# Reading a minibinder's interface with ThiS

The starting design is a helical minibinder of 81 residues, modelled against the thiamine biosynthesis protein ThiS from Candidatus Woesearchaeota.

Target: MNILIKRETEQKQKNISFSKNTVKDLLEQLKINPETVILTRNNEVLTEDDVLNDKDSLEILNVVSGG

Starting binder: SLSALEIFKLLMNIVNLAMAILKGESEEGAMKKFQKHVSEFMKIFKENDSDELFDVIEDQEDNMSNPQKKLVKRLVSIAAQ

Binder helix 1 lays Leu22 on target Thr40 and Leu61. Helix 2 sets Met31, Phe34 and Gln35 along target Arg7, Glu8 and the stretch from Leu61 to Ser65. Helix 4 covers target Ile38 and Val45, with binder Lys70 and Arg74 adding polar contacts.

All structures and outcomes here are computed predictions, not measurements. Each candidate is made from, and compared with, the best design so far, called the parent. Replacements are always in the binder.

## 1. Q35E+K70L

Q: Binder Gln35 hydrogen-bonds to the backbone of target Asn62 and Val64, and binder Lys70 forms a salt bridge with target Glu44. Does Q35E+K70L damage binding?

A: It does; predicted binding suffers badly, so the parent stays. No reliable pose emerges. Glutamate cannot donate hydrogen bonds as glutamine does and may repel target Glu8, while leucine cannot form a salt bridge.

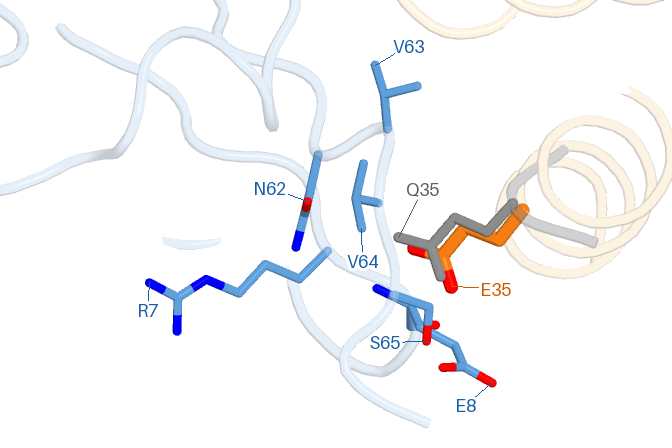
Q35E beside target Glu8, Asn62 and Val64, with the old side chain gray, the new one orange and target residues blue. Here and below, any dashes link polar atoms that lie close in one sampled model; some don't hold up in repeat predictions, and the text doesn't count them.

## 2. Q35T+M42K

Q: Binder Gln35 also rests against target Glu8 and Val63 through Ser65, while binder Met42 has no lasting contact. Is Q35T+M42K expected to keep, gain or lose binding?

A: It is likely to gain binding, and becomes the parent. Binder Thr35 keeps that packing and hydrogen-bonds to target Glu8 instead of the backbone. Binder Lys42 makes no lasting contact, so threonine is the likelier contributor, though this is unproven.

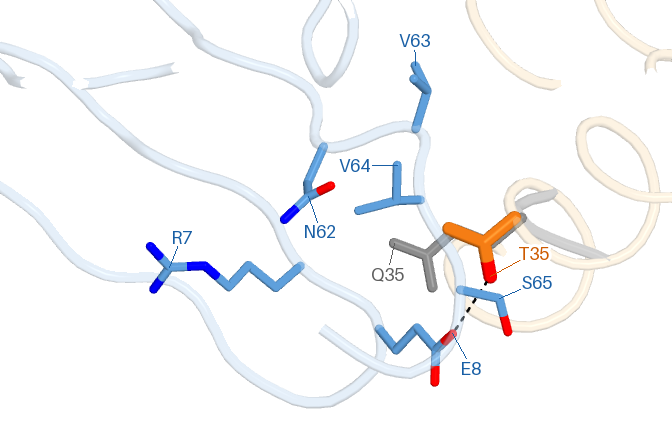
Q35T near target Glu8 and Asn62 through Ser65.

## 3. K23L+P67L

Q: Binder Lys23 and Pro67 each graze target Asn43. How does K23L+P67L alter recognition?

A: Predicted recognition is essentially unchanged, and the parent stays. Binder Leu67 settles against target Asn43, Leu23 still only grazes it, and Phe34 leaves target Leu61. Extra packing on this polar loop seems to offer little.

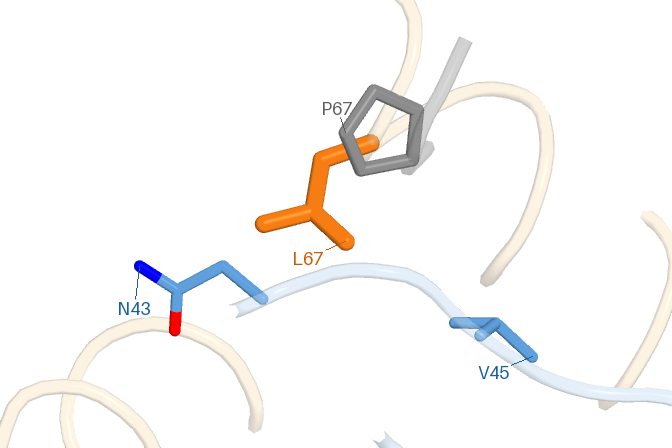
P67L near target Asn43 and Val45.

## 4. K23R+M31E

Q: Binder Lys23 skims target Asn43, and binder Met31 lies across target Lys6, Arg7 and Glu8. Does K23R+M31E affect binding?

A: It seems to: predicted binding weakens, so neither replacement is kept. Binder Arg23 remains marginal, while Glu31 contacts only target Glu8, placing like charges together. Binder Ile21 and Thr35 lose their hydrogen bonds to the target. Repulsion plausibly unsettles this patch.

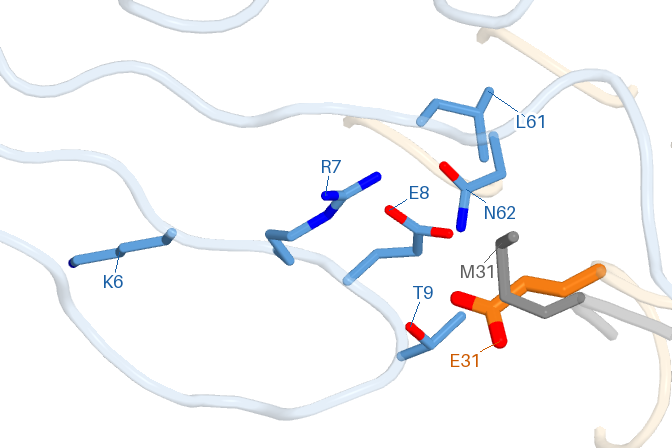
M31E near target Lys6, Arg7 and Glu8.

## 5. F34L+T35F+Q81N

Q: Binder Phe34 covers target Leu61 and Val63, Thr35 hydrogen-bonds to target Glu8, and Gln81 touches target Glu35. Does F34L+T35F+Q81N damage binding?

A: It doesn't; predicted binding improves greatly, and all three replacements carry forward. Binder Phe35 spans target Glu8 and Val63 through Ser65, Leu34 keeps target Val63, and Asn81 keeps target Glu35. Binder Ile21 trades its hydrogen bond with target Lys6 for packing on target Leu61, and binder Lys32 gains a backbone-to-backbone hydrogen bond with target Glu8. A broad ring may cover this surface better than threonine, but its contribution is not isolated.

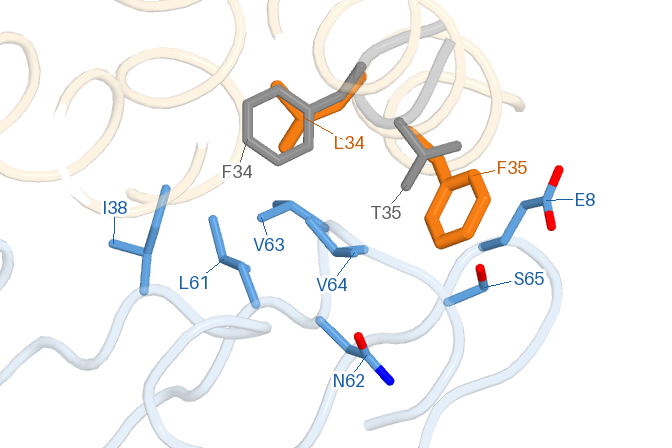
T35F and F34L near target Glu8 and Leu61 through Ser65.

## 6. L34I+N81R

Q: Binder Leu34 rests on target Val63, and binder Asn81 on target Glu35. Is L34I+N81R expected to keep, gain or lose binding?

A: It is likely to lose binding, and is set aside. Both contacts survive, and binder Arg81 adds a salt bridge to target Glu35, so the contacts do not explain the loss. Isoleucine, branched close to the backbone, may suit the helix less well.

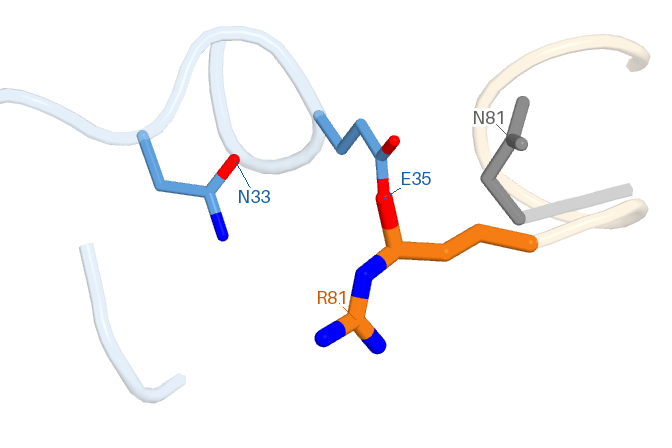
N81R near target Asn33 and Glu35.

## 7. R74Y+N81D

Q: Binder Arg74 hydrogen-bonds to the backbone of target Pro34 and Val37 and pairs with target Glu35, which binder Asn81 also touches. How does R74Y+N81D alter recognition?

A: Predicted recognition worsens sharply, with no dependable pose, and the parent stays. Tyrosine lacks arginine's charge and multiple hydrogen-bond donors, while aspartate would bring negative charge toward target Glu35. Either could be costly.

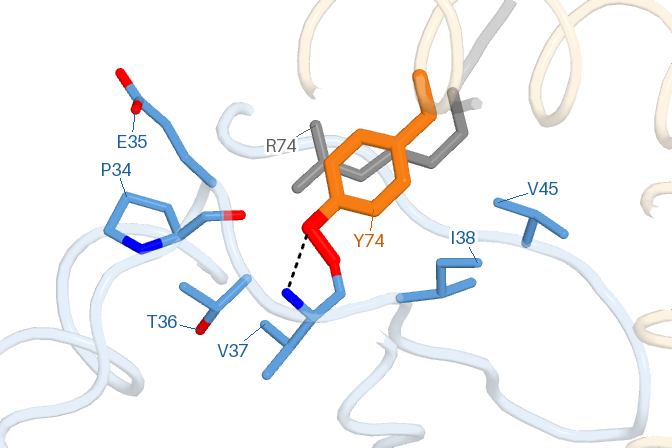
R74Y near target Pro34, Glu35 and Val37.

## 8. I21M+L34F

Q: Binder Ile21 sits on target Leu61, and binder Leu34 on target Val63. Does I21M+L34F affect binding?

A: It seems to: predicted binding weakens drastically, leaving no trustworthy pose, and the parent stays. Earlier parents accommodated binder Phe34, so the ring is not inherently unsuitable. It may crowd the newer Phe35, or methionine may fit poorly at 21.

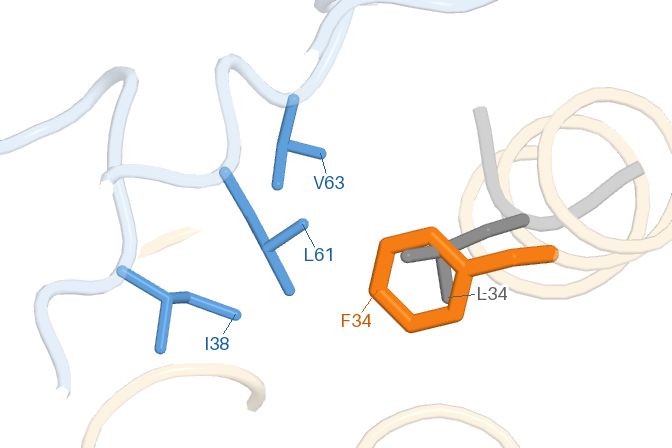
L34F near target Ile38, Leu61 and Val63.

## 9. V38L+K42R+L71I

Q: Binder Val38 meets target Val63, Lys42 brushes target Val64, and Leu71 covers target Ile38 and Val45. Does V38L+K42R+L71I damage binding?

A: It does; predicted binding suffers severely, and the candidate is dropped. Binder Leu38 and Ile71 keep the same partners, while Arg42 has no lasting one. Contacts shift elsewhere, and binder Lys32 loses its backbone bond to target Glu8. The cause is unclear, though side-chain shape may matter even in conservative replacements.

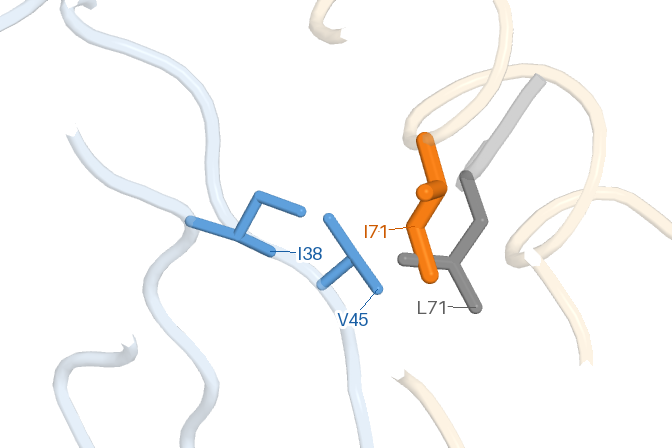
L71I near target Ile38 and Val45.

## 10. A18L+N81Y

Q: Binder Ala18 just reaches target Leu61, and binder Asn81 lies against target Glu35. Is A18L+N81Y expected to keep, gain or lose binding?

A: It is likely to lose binding, so the parent stays. Binder Leu18 reaches target Ile38, and Tyr81 stays on target Glu35. However, binder Ile21 leaves target Leu61, Leu22 leaves target Glu59, and Lys70 loses its salt bridge. Added bulk may displace neighbouring contacts.

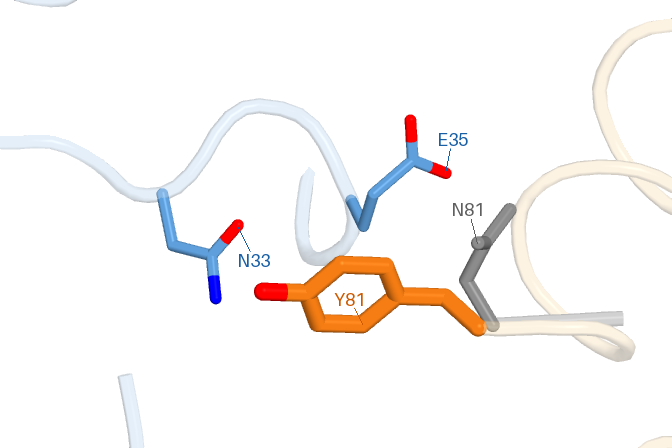
N81Y near target Asn33 and Glu35.

## 11. V38W+S77H

Q: Binder Val38 packs against target Val63, while binder Ser77 grazes target Glu35. How does V38W+S77H alter recognition?

A: Predicted recognition worsens greatly, and the parent stays. No credible pose remains to inspect. Tryptophan may be too large for valine's space, although histidine could contribute.

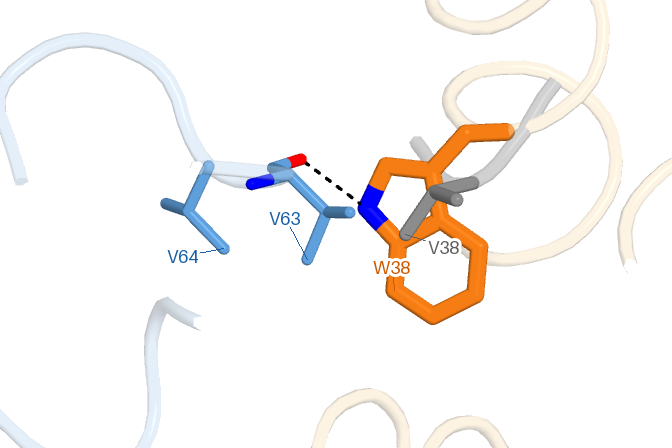
V38W near target Val63 and Val64.

## 12. K32E+F35Q

Q: Binder Lys32 shares a backbone hydrogen bond with target Glu8, and binder Phe35 spans target Glu8 and Val63 through Ser65. Does K32E+F35Q affect binding?

A: It seems to: predicted binding weakens, and neither is kept. Binder Glu32 touches target Glu8 without that bond. Binder Gln35 bonds to the backbone of target Asn62 but misses target Val64 and Ser65. Reduced coverage and charge repulsion are both plausible costs.

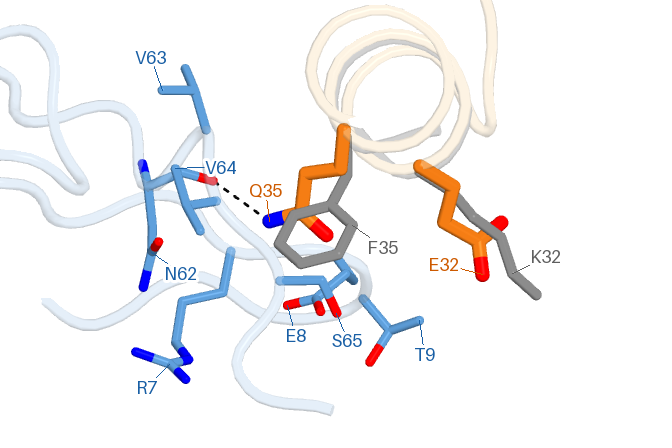
F35Q and K32E near target Glu8 and Asn62 through Ser65.

## 13. P67I+K70S

Q: Binder Pro67 has no lasting contact, while binder Lys70 pairs with target Glu44 and leans on target Val45. Does P67I+K70S damage binding?

A: It doesn't; predicted binding improves, making this the parent. Binder Ser70 keeps target Val45 without the salt bridge, and Ile67 brushes target Asn43 through Val45. Binder Ile21 regains its backbone hydrogen bond with target Lys6, and binder Leu75 meets target Ile38. Helix 4 may seat better, with the salt bridge apparently dispensable.

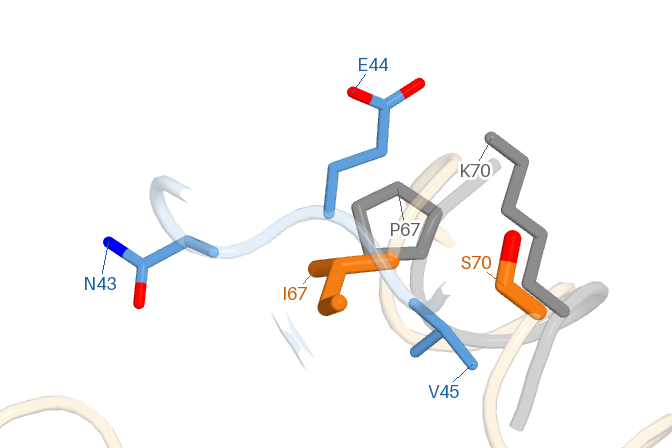
K70S and P67I near target Asn43, Glu44 and Val45.

## 14. K9D+S70K+R74K

Q: Binder Lys9 has no lasting contact, and Ser70 touches target Val45. Binder Arg74 bonds to the backbone of target Pro34 and Val37 and lies on target Ile38 and Val45. Is K9D+S70K+R74K expected to keep, gain or lose binding?

A: It is likely to keep it at about the same level, so the parent stays. Binder Asp9 remains uninvolved, and Lys70 restores the bridge to target Glu44. Binder Lys74 keeps the bond to target Pro34 and pairs with target Glu35, but gives up arginine's other contacts. Gains and losses may cancel.

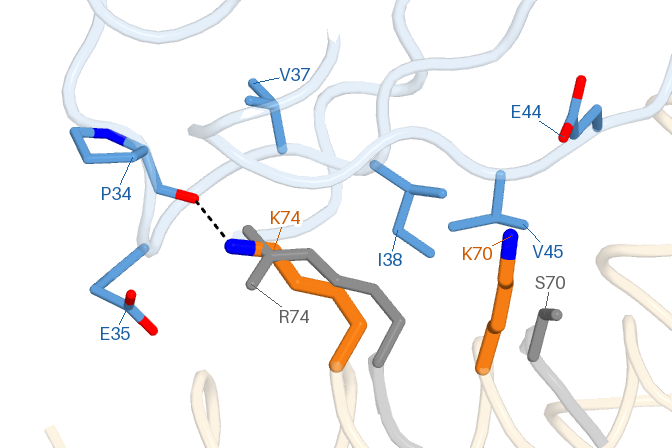
R74K and S70K near target Pro34, Glu35, Glu44 and Val45.

## 15. I21E+S70K

Q: Binder Ile21 packs against target Leu61 and makes a backbone hydrogen bond with target Lys6, while binder Ser70 touches target Val45. How does I21E+S70K alter recognition?

A: Predicted recognition worsens, and the parent stays. Binder Glu21 trades the backbone bond for a salt bridge with target Lys6, and Lys70 only packs against target Val45. Binder Leu22, Arg74 and Leu75 lose packing. A charge against the nonpolar target Leu61 may cost more than the bridge returns.

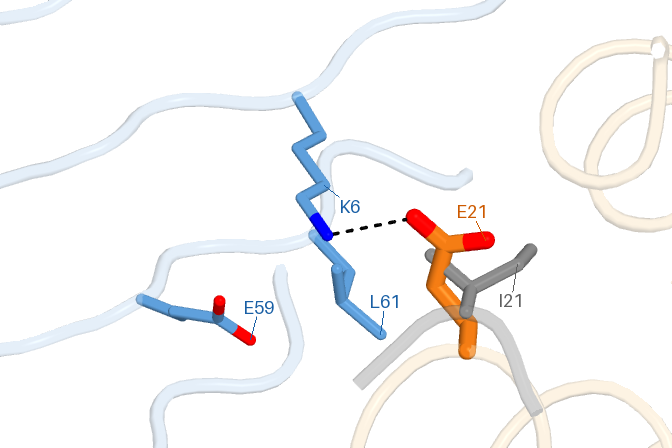
I21E near target Lys6, Glu59 and Leu61.

## 16. L22Y+V38A+I78V

Q: Binder Leu22 lies on target Thr40, Glu59 and Leu61, Val38 meets target Val63, and Ile78 skims target Ile38, Val63 and their neighbours. Does L22Y+V38A+I78V affect binding?

A: It seems to: predicted binding weakens sharply, no reliable pose appears, and the parent stays. Tyrosine may overfill its site, while the two smaller side chains may leave gaps.

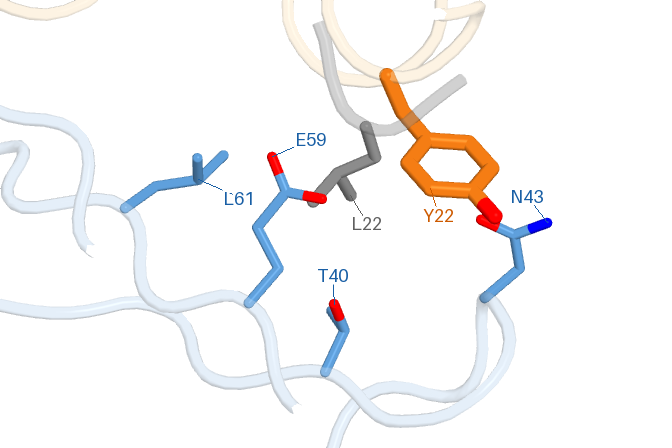
L22Y, overlaid on the parent's pose, near target Thr40, Glu59 and Leu61.

## 17. M31F+F35L+S70Y

Q: Binder Met31 touches target Lys6 through Glu8 and Leu61, Phe35 covers target Glu8 and Val63 through Ser65, and Ser70 meets target Val45. Does M31F+F35L+S70Y damage binding?

A: It does; predicted binding suffers heavily, with no dependable pose, and nothing is kept. Rigid rings may fit poorly at 31 and 70, and leucine offers less surface at 35.

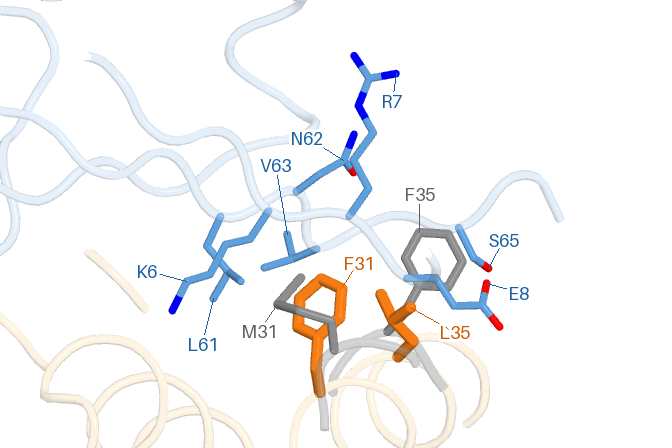
M31F and F35L near target Lys6 through Glu8, Leu61 and Val63.

## 18. I21R+K32E

Q: Binder Ile21 contacts target Lys6 and Leu61, and binder Lys32 holds target Glu8 through packing and a backbone bond. Is I21R+K32E expected to keep, gain or lose binding?

A: It is likely to lose a great deal, so the parent stays. Binder Arg21 keeps both partners but brings positive charge toward target Lys6. Binder Glu32 loses steady contact, perhaps repelled by target Glu8.

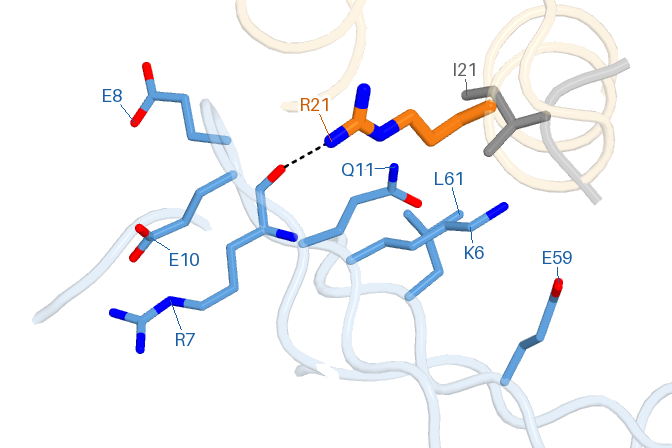
I21R near target Lys6, Glu59 and Leu61.

## 19. L34T+F35K+I78K

Q: Binder Leu34 and Phe35 both cover target Val63, which binder Ile78 skims along with target Ile38. How does L34T+F35K+I78K alter recognition?

A: Predicted recognition worsens drastically, without a credible pose, and the parent stays. Polar and charged groups replace nonpolar ones around target Val63, where shedding their water would probably be costly.

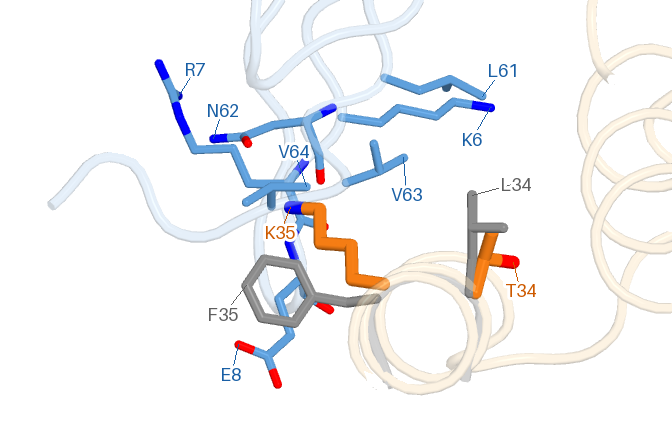
F35K and L34T, overlaid on the parent's pose, near target Glu8 and Leu61 through Val64.

## The resulting design

Candidate 13 is the best overall, with a confidently modelled interface and far better predicted binding than the start. It carries F34L+Q35F+M42K+P67I+K70S+Q81N.

Final binder: SLSALEIFKLLMNIVNLAMAILKGESEEGAMKKLFKHVSEFKKIFKENDSDELFDVIEDQEDNMSNIQKSLVKRLVSIAAN

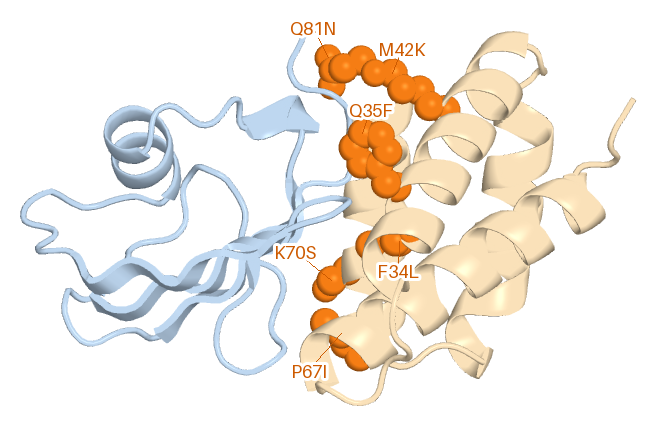
The final complex, with the target pale blue, the binder pale orange and side chains that differ from the start as orange spheres.

## What this target wants

Every candidate combines replacements, so preferences at individual positions remain inferences.

The predictions favor nonpolar side chains fitted to target Leu61 and Val63: binder Ile21, Leu22, a flexible Met31, Leu34 and a compact Val38, with a broad Phe35 reaching from target Glu8 to Ser65. Over target Ile38 and Val45, they favor binder Leu71 and Leu75.

For polar contacts, they favor binder Lys32 beside target Glu8 and a positively charged hydrogen-bond donor at binder 74, facing the target backbone near Pro34. Arginine serves there, and lysine appears tolerable. Serine suffices at binder 70, alongside Ile67, and asparagine at 81.

They disfavor acidic residues at binder 31, 32 and 35 near target Glu8, either charge at binder 21, and extra bulk at 18, 22 or 38. Candidates that add salt bridges show no predicted gain, so preserving the nonpolar fit and backbone hydrogen bonds comes first.